Scientist: A histidine sits on a strand of our target, surrounded by aromatic side chains. The protein is N-acyltransferase YncA from Planctomycetota, possibly just one domain, and we start from a 63-residue minibinder.

Target: MYKIKLAQPGHFLDVAALDRIAWPEEPDTYIPDGEHAWRLWCEYATVLISVESQPDQRERVTGALLMFPTNTSEIFLHKIMVHPDYRGKGIGSALMQQALQDAQDVVLLTVNPENTPAVKLYESFGFNVRTRVEGYYRPHEHRLIMEFQPTT

Starting binder: SIIEKFYEHFKEELKELASRYKKNDPEVEELYESFKRILKELDPNFGRAVEFDKVYEKLKKEQ

Predicted starting complex, target first:
Amino acid sequence: MYKIKLAQPGHFLDVAALDRIAWPEEPDTYIPDGEHAWRLWCEYATVLISVESQPDQRERVTGALLMFPTNTSEIFLHKIMVHPDYRGKGIGSALMQQALQDAQDVVLLTVNPENTPAVKLYESFGFNVRTRVEGYYRPHEHRLIMEFQPTT
Amino acid sequence: SIIEKFYEHFKEELKELASRYKKNDPEVEELYESFKRILKELDPNFGRAVEFDKVYEKLKKEQ
């Protein structure tokens, strides 16, 4: 069974390494954020990790979720990922549940409108489509912005 | 603020990488694009991303 915990600053290399391998179904379209960004995120943002204890008592990072506050006080969920060898064990759901359970403000994410499985998955956690933005990141990269309202 | 911390770090990291690579090097462009995506998320009116574009263009001219 895996544990969910808050990453410490020293986890940034392990999470960056996960980021490089977590997207086997999207190898040509996914761009890892790199060690520079993960260093900042583990220090200044909210990074939840899933860990598995190894025989030598080292921890293996098996999943991660990154979110941070924005200028509008809303929370942006930038990335959620699971190690390919650890899929189907509920790690992604556990990371998402922990993040949304603790949320004090609206949580936002973006998703490719054509990625129907991801949209349905986010809806299953209580996200709803807020709007569509043409060229959010790049001129031809269109995104749905989805939102989760914390319970009152 | 987290935006200010990230923006200042991103500027310094981009400047450092650009100083080691040739003009229009793909590694520098990839870092710039990655940082710009994060800035759009941190500042949803894209103001910091627009400022960052100006930083990147200035660095390219100085190479």

Colleague: That is the target's His78, near Phe68, Phe76 and Tyr137. Every structure and outcome here is computed, with no affinity measured. Each trial makes replacements in the binder and is compared with the parent, the best design so far.

Scientist: What do p.Ile2Leu, p.Lys40His, p.Asp43His and p.Phe46Leu do to affinity?

Colleague: They reduce it, in the prediction. In the first helix, Leu2 loses isoleucine's contact with target Ala45. In the second, His40 lacks lysine's hydrogen bonds to the backbone of target Tyr136 and Tyr137, perhaps being too short. In the following loop, His43 drops the hydrogen bond to target Asn71, and Leu46 leaves target Tyr136. Any of these could contribute.

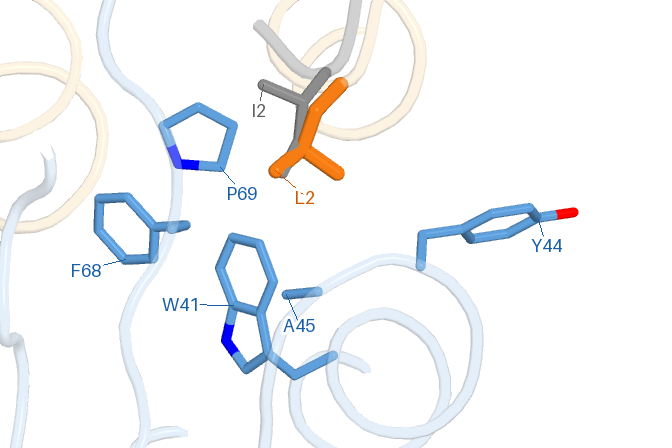
Binder p.Ile2Leu near target Tyr44, Ala45 and Pro69, with the old side chain gray, the new one orange and target residues blue. Each close-up shows one of several predicted models, with close polar atoms joined by dashes; only those that persist from model to model count as bonds in the text.

Scientist: Would p.Glu41Val with p.Leu42Ile give me a better binder?

Colleague: No, a far worse one is predicted, with no reliable placement on the target. The parent's Glu41, late in the second helix, lies against target Phe68 and Phe76 and hydrogen-bonds to His78 and Tyr137. Valine cannot make those bonds. Leu42 also touches target Phe68, and both newcomers are beta-branched, which helices tend to dislike.

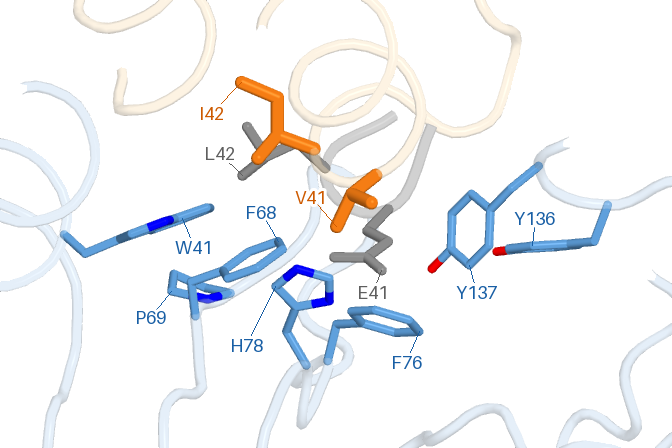
Binder p.Glu41Val and p.Leu42Ile near target Phe68, Phe76, His78 and Tyr137.

Scientist: Suppose I introduce p.Arg37Met and p.Lys40Asp. What happens to binding?

Colleague: Predicted binding falls sharply, leaving no trustworthy complex. On the second helix, Arg37 forms a salt bridge with target Glu141, despite the positive Arg138 and Arg143 nearby. Methionine cannot pair that way, and aspartate cannot donate Lys40's hydrogen bonds to backbone carbonyls.

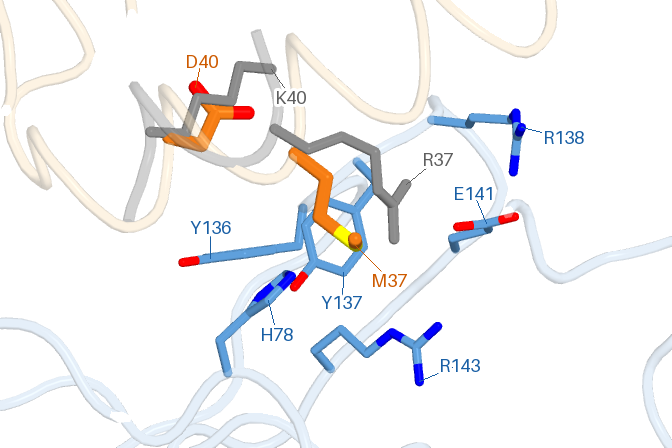
Binder p.Arg37Met and p.Lys40Asp near target Tyr136, Tyr137 and Glu141.

Scientist: Is the variant with p.Ile3Glu, p.Glu13Asn, p.Leu42Tyr and p.Phe46Leu worth pursuing?

Colleague: No, it is expected to bind worse. In the first helix, positions 3 and 13 now only graze target Asn71 and His36 respectively, and the hydrogen bond to His36 goes. Tyr42 keeps its backbone bond with target Asn71 but shifts from Phe68 toward Thr70, while Leu46 again leaves Tyr136. The cost may be spread among them.

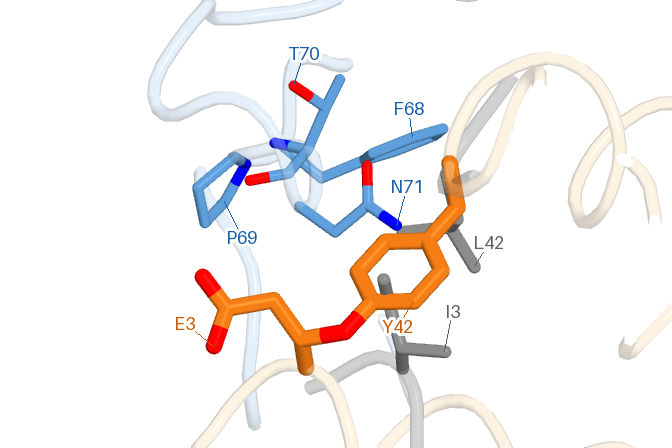
Binder p.Leu42Tyr and p.Ile3Glu near target Phe68, Thr70 and Asn71.

Scientist: What's the verdict on p.Leu42Ser with p.Phe46Leu?

Colleague: Indifferent: no real change is predicted, so the parent stays. Ser42 retains both the contact with target Phe68 and the bond with Asn71, which needs only backbone. Leu46 loses target Tyr136 once more, suggesting that contact is dispensable here.

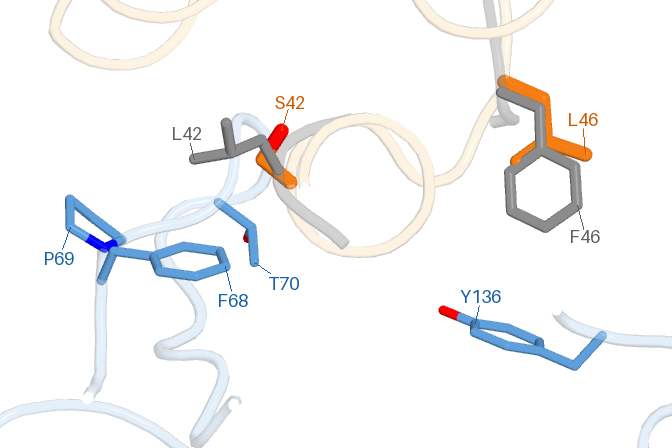
Binder p.Leu42Ser and p.Phe46Leu near target Phe68 and Tyr136.

Scientist: How do p.Leu31Arg and p.Glu41Gln affect affinity?

Colleague: They greatly reduce computed affinity, and the binder finds no convincing position. Glutamine has glutamate's shape without its charge, so the bonds to target His78 and Tyr137 may need a carboxylate. But Leu31, in the second helix, only brushes target His36, and arginine there could instead upset the binder's own core.

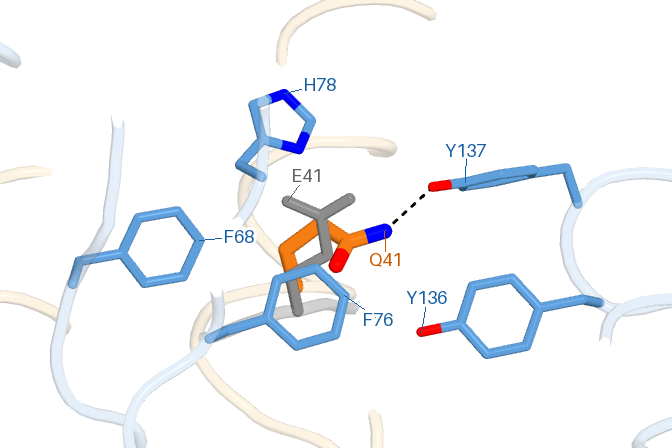
Binder p.Glu41Gln near target Phe76, His78 and Tyr137.

Scientist: Would ordering p.Glu13Tyr with p.Phe35Tyr get me a better binder?

Colleague: Yes, by prediction, and it becomes the parent. Tyr13 gives up glutamate's hydrogen bond to target His36 but still rests against it. In the second helix, Phe35 only skims that histidine, whereas Tyr35 contacts target Ala37. The rings may cover this target helix better, though neither is tested alone.

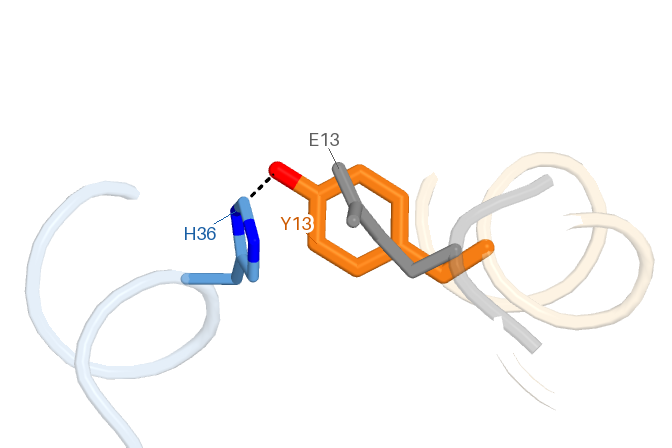
Binder p.Glu13Tyr beside target His36.

Scientist: If I introduce p.Arg37Val, p.Ile38Lys, p.Glu41Lys and p.Asp43Gly, what happens?

Colleague: Modelled binding drops steeply, with no dependable arrangement. Valine cannot make the salt bridge to target Glu141, nor glycine the side-chain bond to Asn71. Lys38 brings charge to the second helix where isoleucine meets target Trp41 and Phe68, and Lys41 reverses the charge facing His78.

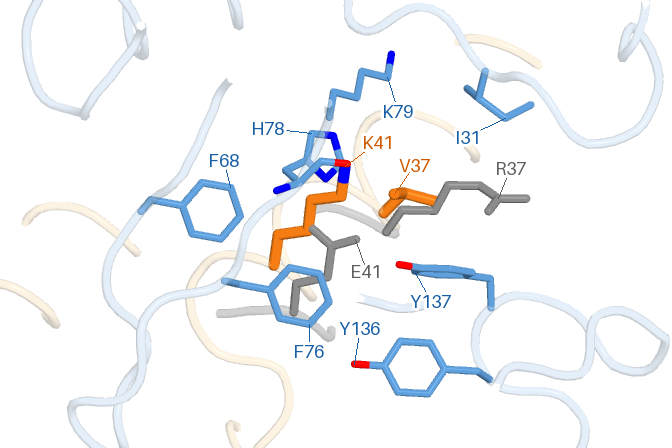
Binder p.Glu41Lys and p.Arg37Val, laid onto the parent's pose, near target Ile31, His78 and Tyr137.

Scientist: Are p.Asp43Gly and p.Phe46Tyr worth pursuing together?

Colleague: No, weaker binding is predicted. Gly43 loses the hydrogen bond and most contact with target Asn71, and may loosen the binder's loop. Neither ring at position 46 touches the target consistently here, so the contacts point toward glycine without proving it responsible.

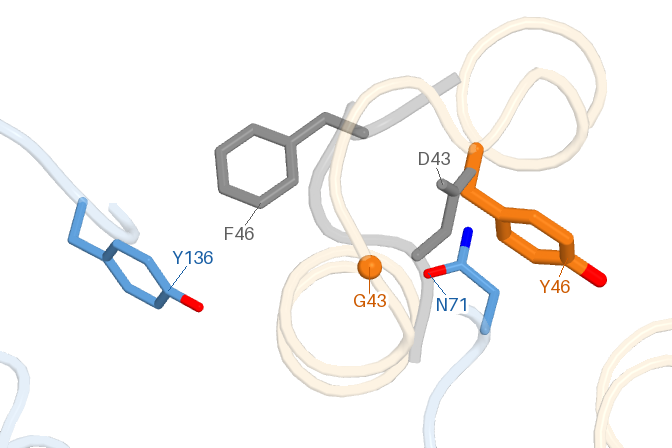
Binder p.Asp43Gly and p.Phe46Tyr near target Asn71 and Tyr136.

Scientist: And the verdict on p.Ser34Val with p.Lys36Arg?

Colleague: Indifferent: predicted binding is about the same, and the parent stands. On the second helix, Val34 trades serine's hydrogen bond to target Asp33 for contact with Ile31 and Asp33. Arg36 bonds to the backbone of target Tyr137, where lysine has no lasting contact. Gains and losses may cancel.

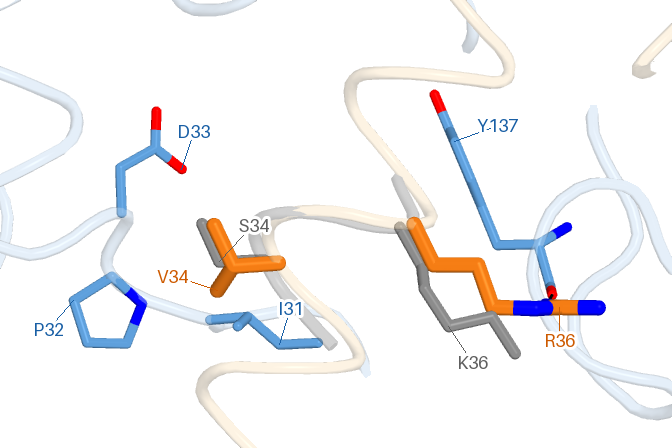
Binder p.Ser34Val and p.Lys36Arg near target Ile31, Asp33 and Tyr137.

Scientist: What do p.Glu33Val and p.Phe46Tyr do to affinity?

Colleague: They lower it in the model. Val33, on the second helix, touches target Ile31 and Arg138 just as glutamate does, and Tyr46 merely brushes Tyr136. The contacts don't explain the decline, although losing a negative charge near target Arg138 could matter.

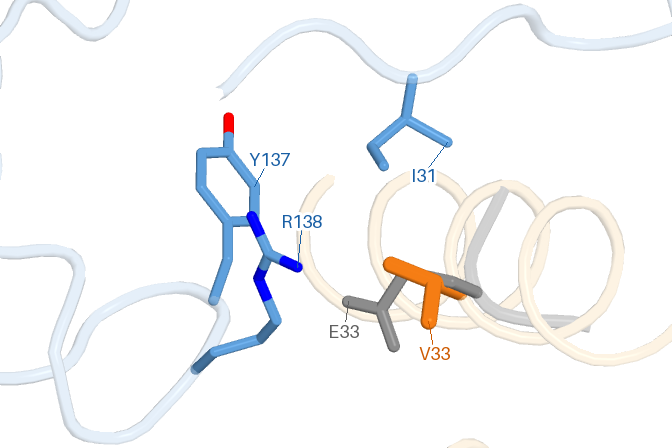
Binder p.Glu33Val near target Ile31 and Arg138.

Scientist: Would p.Ile3Met, p.Glu33Gln, p.Glu41Pro and p.Phe46Tyr make a better binder?

Colleague: No, a much worse one is expected, with no credible docking. Proline cannot bond to target His78 and Tyr137 as Glu41 does, and may distort the helix. Met3 alters the side chain meeting target Thr70 and Asn71, Gln33 removes charge near Arg138, and Tyr46 replaces a ring with no stable target contact. Their shares cannot be separated.

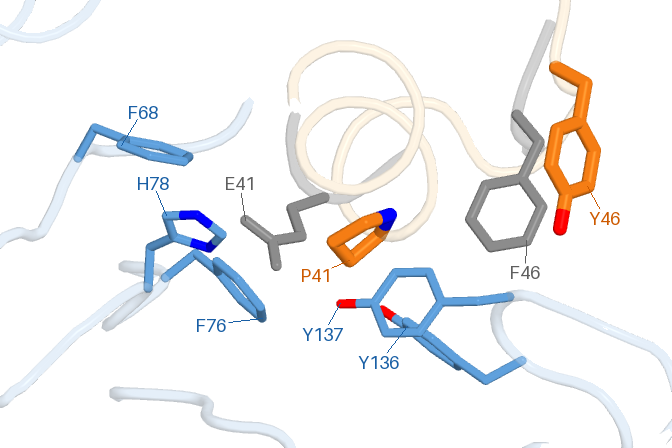
Binder p.Glu41Pro and p.Phe46Tyr near target His78, Tyr136 and Tyr137.

Scientist: Say I introduce p.Glu30Gln and p.Glu41Ile. What happens to binding?

Colleague: It decreases greatly in the prediction, and the binder's placement becomes uncertain. Glu30, on the second helix, simply touches target Pro32. Isoleucine at 41 might seem suited to the target's aromatic rings, but it offers His78 and Tyr137 no hydrogen bonds, the likelier problem.

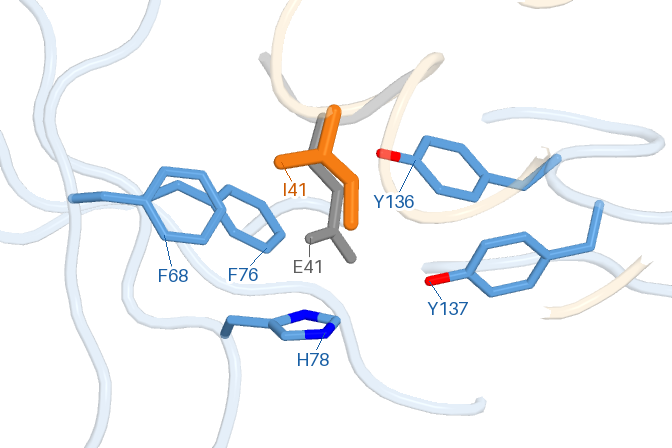
Binder p.Glu41Ile near target Phe68, Phe76, His78 and Tyr137.

Scientist: Is the combination of p.Lys5Ile, p.Glu30Gln, p.Lys36Arg and p.Pro44Arg worth pursuing?

Colleague: Yes, it is predicted to bind better, and all four carry forward. In the binder's loop, Pro44 touches target Thr72, whereas Arg44 reaches Thr70 and Leu108, bonds through its backbone to Asn71 and forms a salt bridge with Glu74, despite nearby Arg130. Arg36 again bonds to target Tyr137's backbone, and Ile5, in the first helix, keeps lysine's contact with target Tyr44. Gln30 leaves target Pro32 and grazes Ile31, while binder Glu33 gains a salt bridge with target Arg138. Arg44 is a plausible contributor, but isn't isolated.

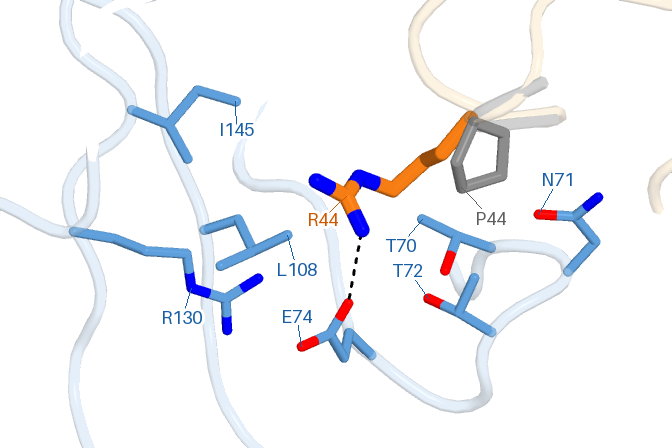
Binder p.Pro44Arg near target Thr70, Asn71, Glu74, Leu108 and Arg130.

Scientist: What's the binding verdict on p.Phe6Met with p.Ser34Val?

Colleague: Favorable: stronger predicted binding, giving a new parent. In the first helix, Met6 keeps phenylalanine's contacts with target Leu40 and Trp41 but loses Tyr44. Val34 again exchanges the bond to target Asp33 for contact with Ile31 and Asp33. Other contacts disappear too, so the gain has no clear explanation, though flexible methionine may fit more comfortably.

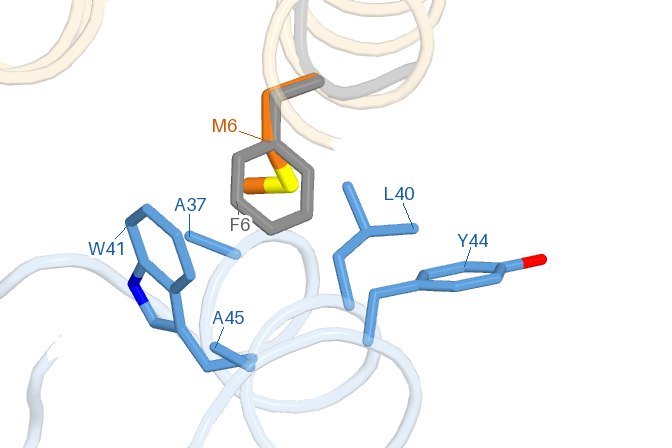
Binder p.Phe6Met near target Leu40, Trp41 and Tyr44.

Scientist: How do p.Ile38Glu and p.Glu41Leu change affinity?

Colleague: Predicted affinity drops drastically, and no reliable complex emerges. Glu38 would put charge where isoleucine meets target Trp41, while Leu41 cannot hydrogen-bond to His78 or Tyr137. Moving the carboxylate one helical turn apparently doesn't compensate.

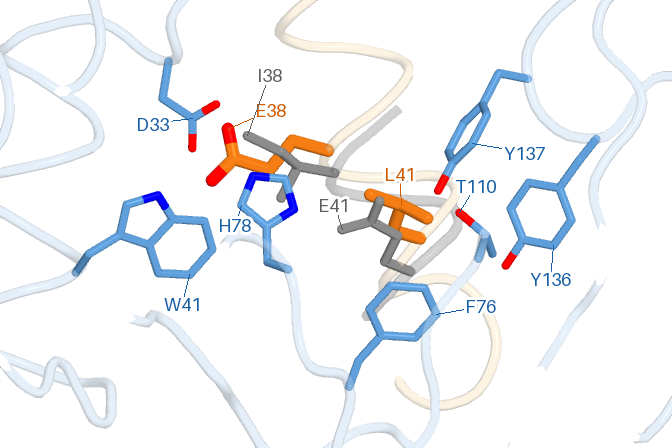
Binder p.Glu41Leu and p.Ile38Glu, laid onto the parent's pose, near target Trp41, His78 and Tyr137.

Scientist: Which design comes out best overall?

Colleague: The one carrying p.Lys5Ile, p.Phe6Met, p.Glu13Tyr, p.Glu30Gln, p.Ser34Val, p.Phe35Tyr, p.Lys36Arg and p.Pro44Arg. It is predicted to bind far better than the start, with a confidently modelled interface.

Final binder: SIIEIMYEHFKEYLKELASRYKKNDPEVEQLYEVYRRILKELDRNFGRAVEFDKVYEKLKKEQ

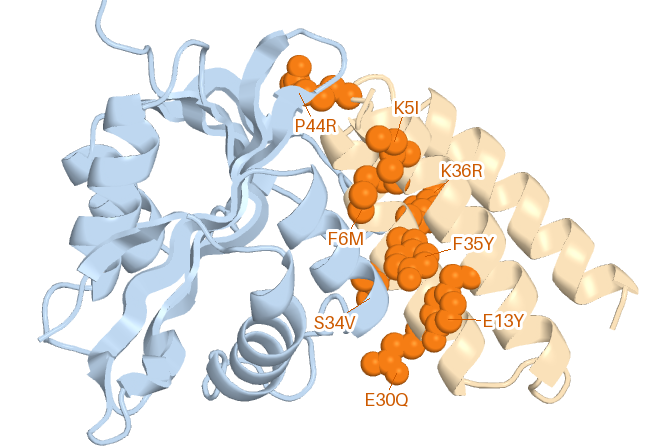
The final complex, with the target pale blue, the binder pale orange and side chains that differ from the start as orange spheres.

Scientist: So what does this target want from a binder?

Colleague: Above all, the predictions favor glutamate at binder position 41, bonding to target His78 and Tyr137. Every variant replacing it fares far worse, though each has other replacements too. They also favor long, positive side chains at binder positions 36, 37 and 40, for the target loop from Tyr136 to Glu141, along with Asp43 for target Asn71 and Arg44 for target Glu74.

Against the target's helical face, they favor nonpolar side chains at binder positions 2, 5, 6 and 38, meeting Leu40, Trp41 and Tyr44, with tyrosines at binder 13 and 35 near target His36 and Ala37. Binder position 42 can accept serine, at least alongside Leu46. With the caution that all replacements come in groups, the predictions argue against charge at binder 38, removing the charges at 37 and 41, or shortening the side chains at 40 and 43.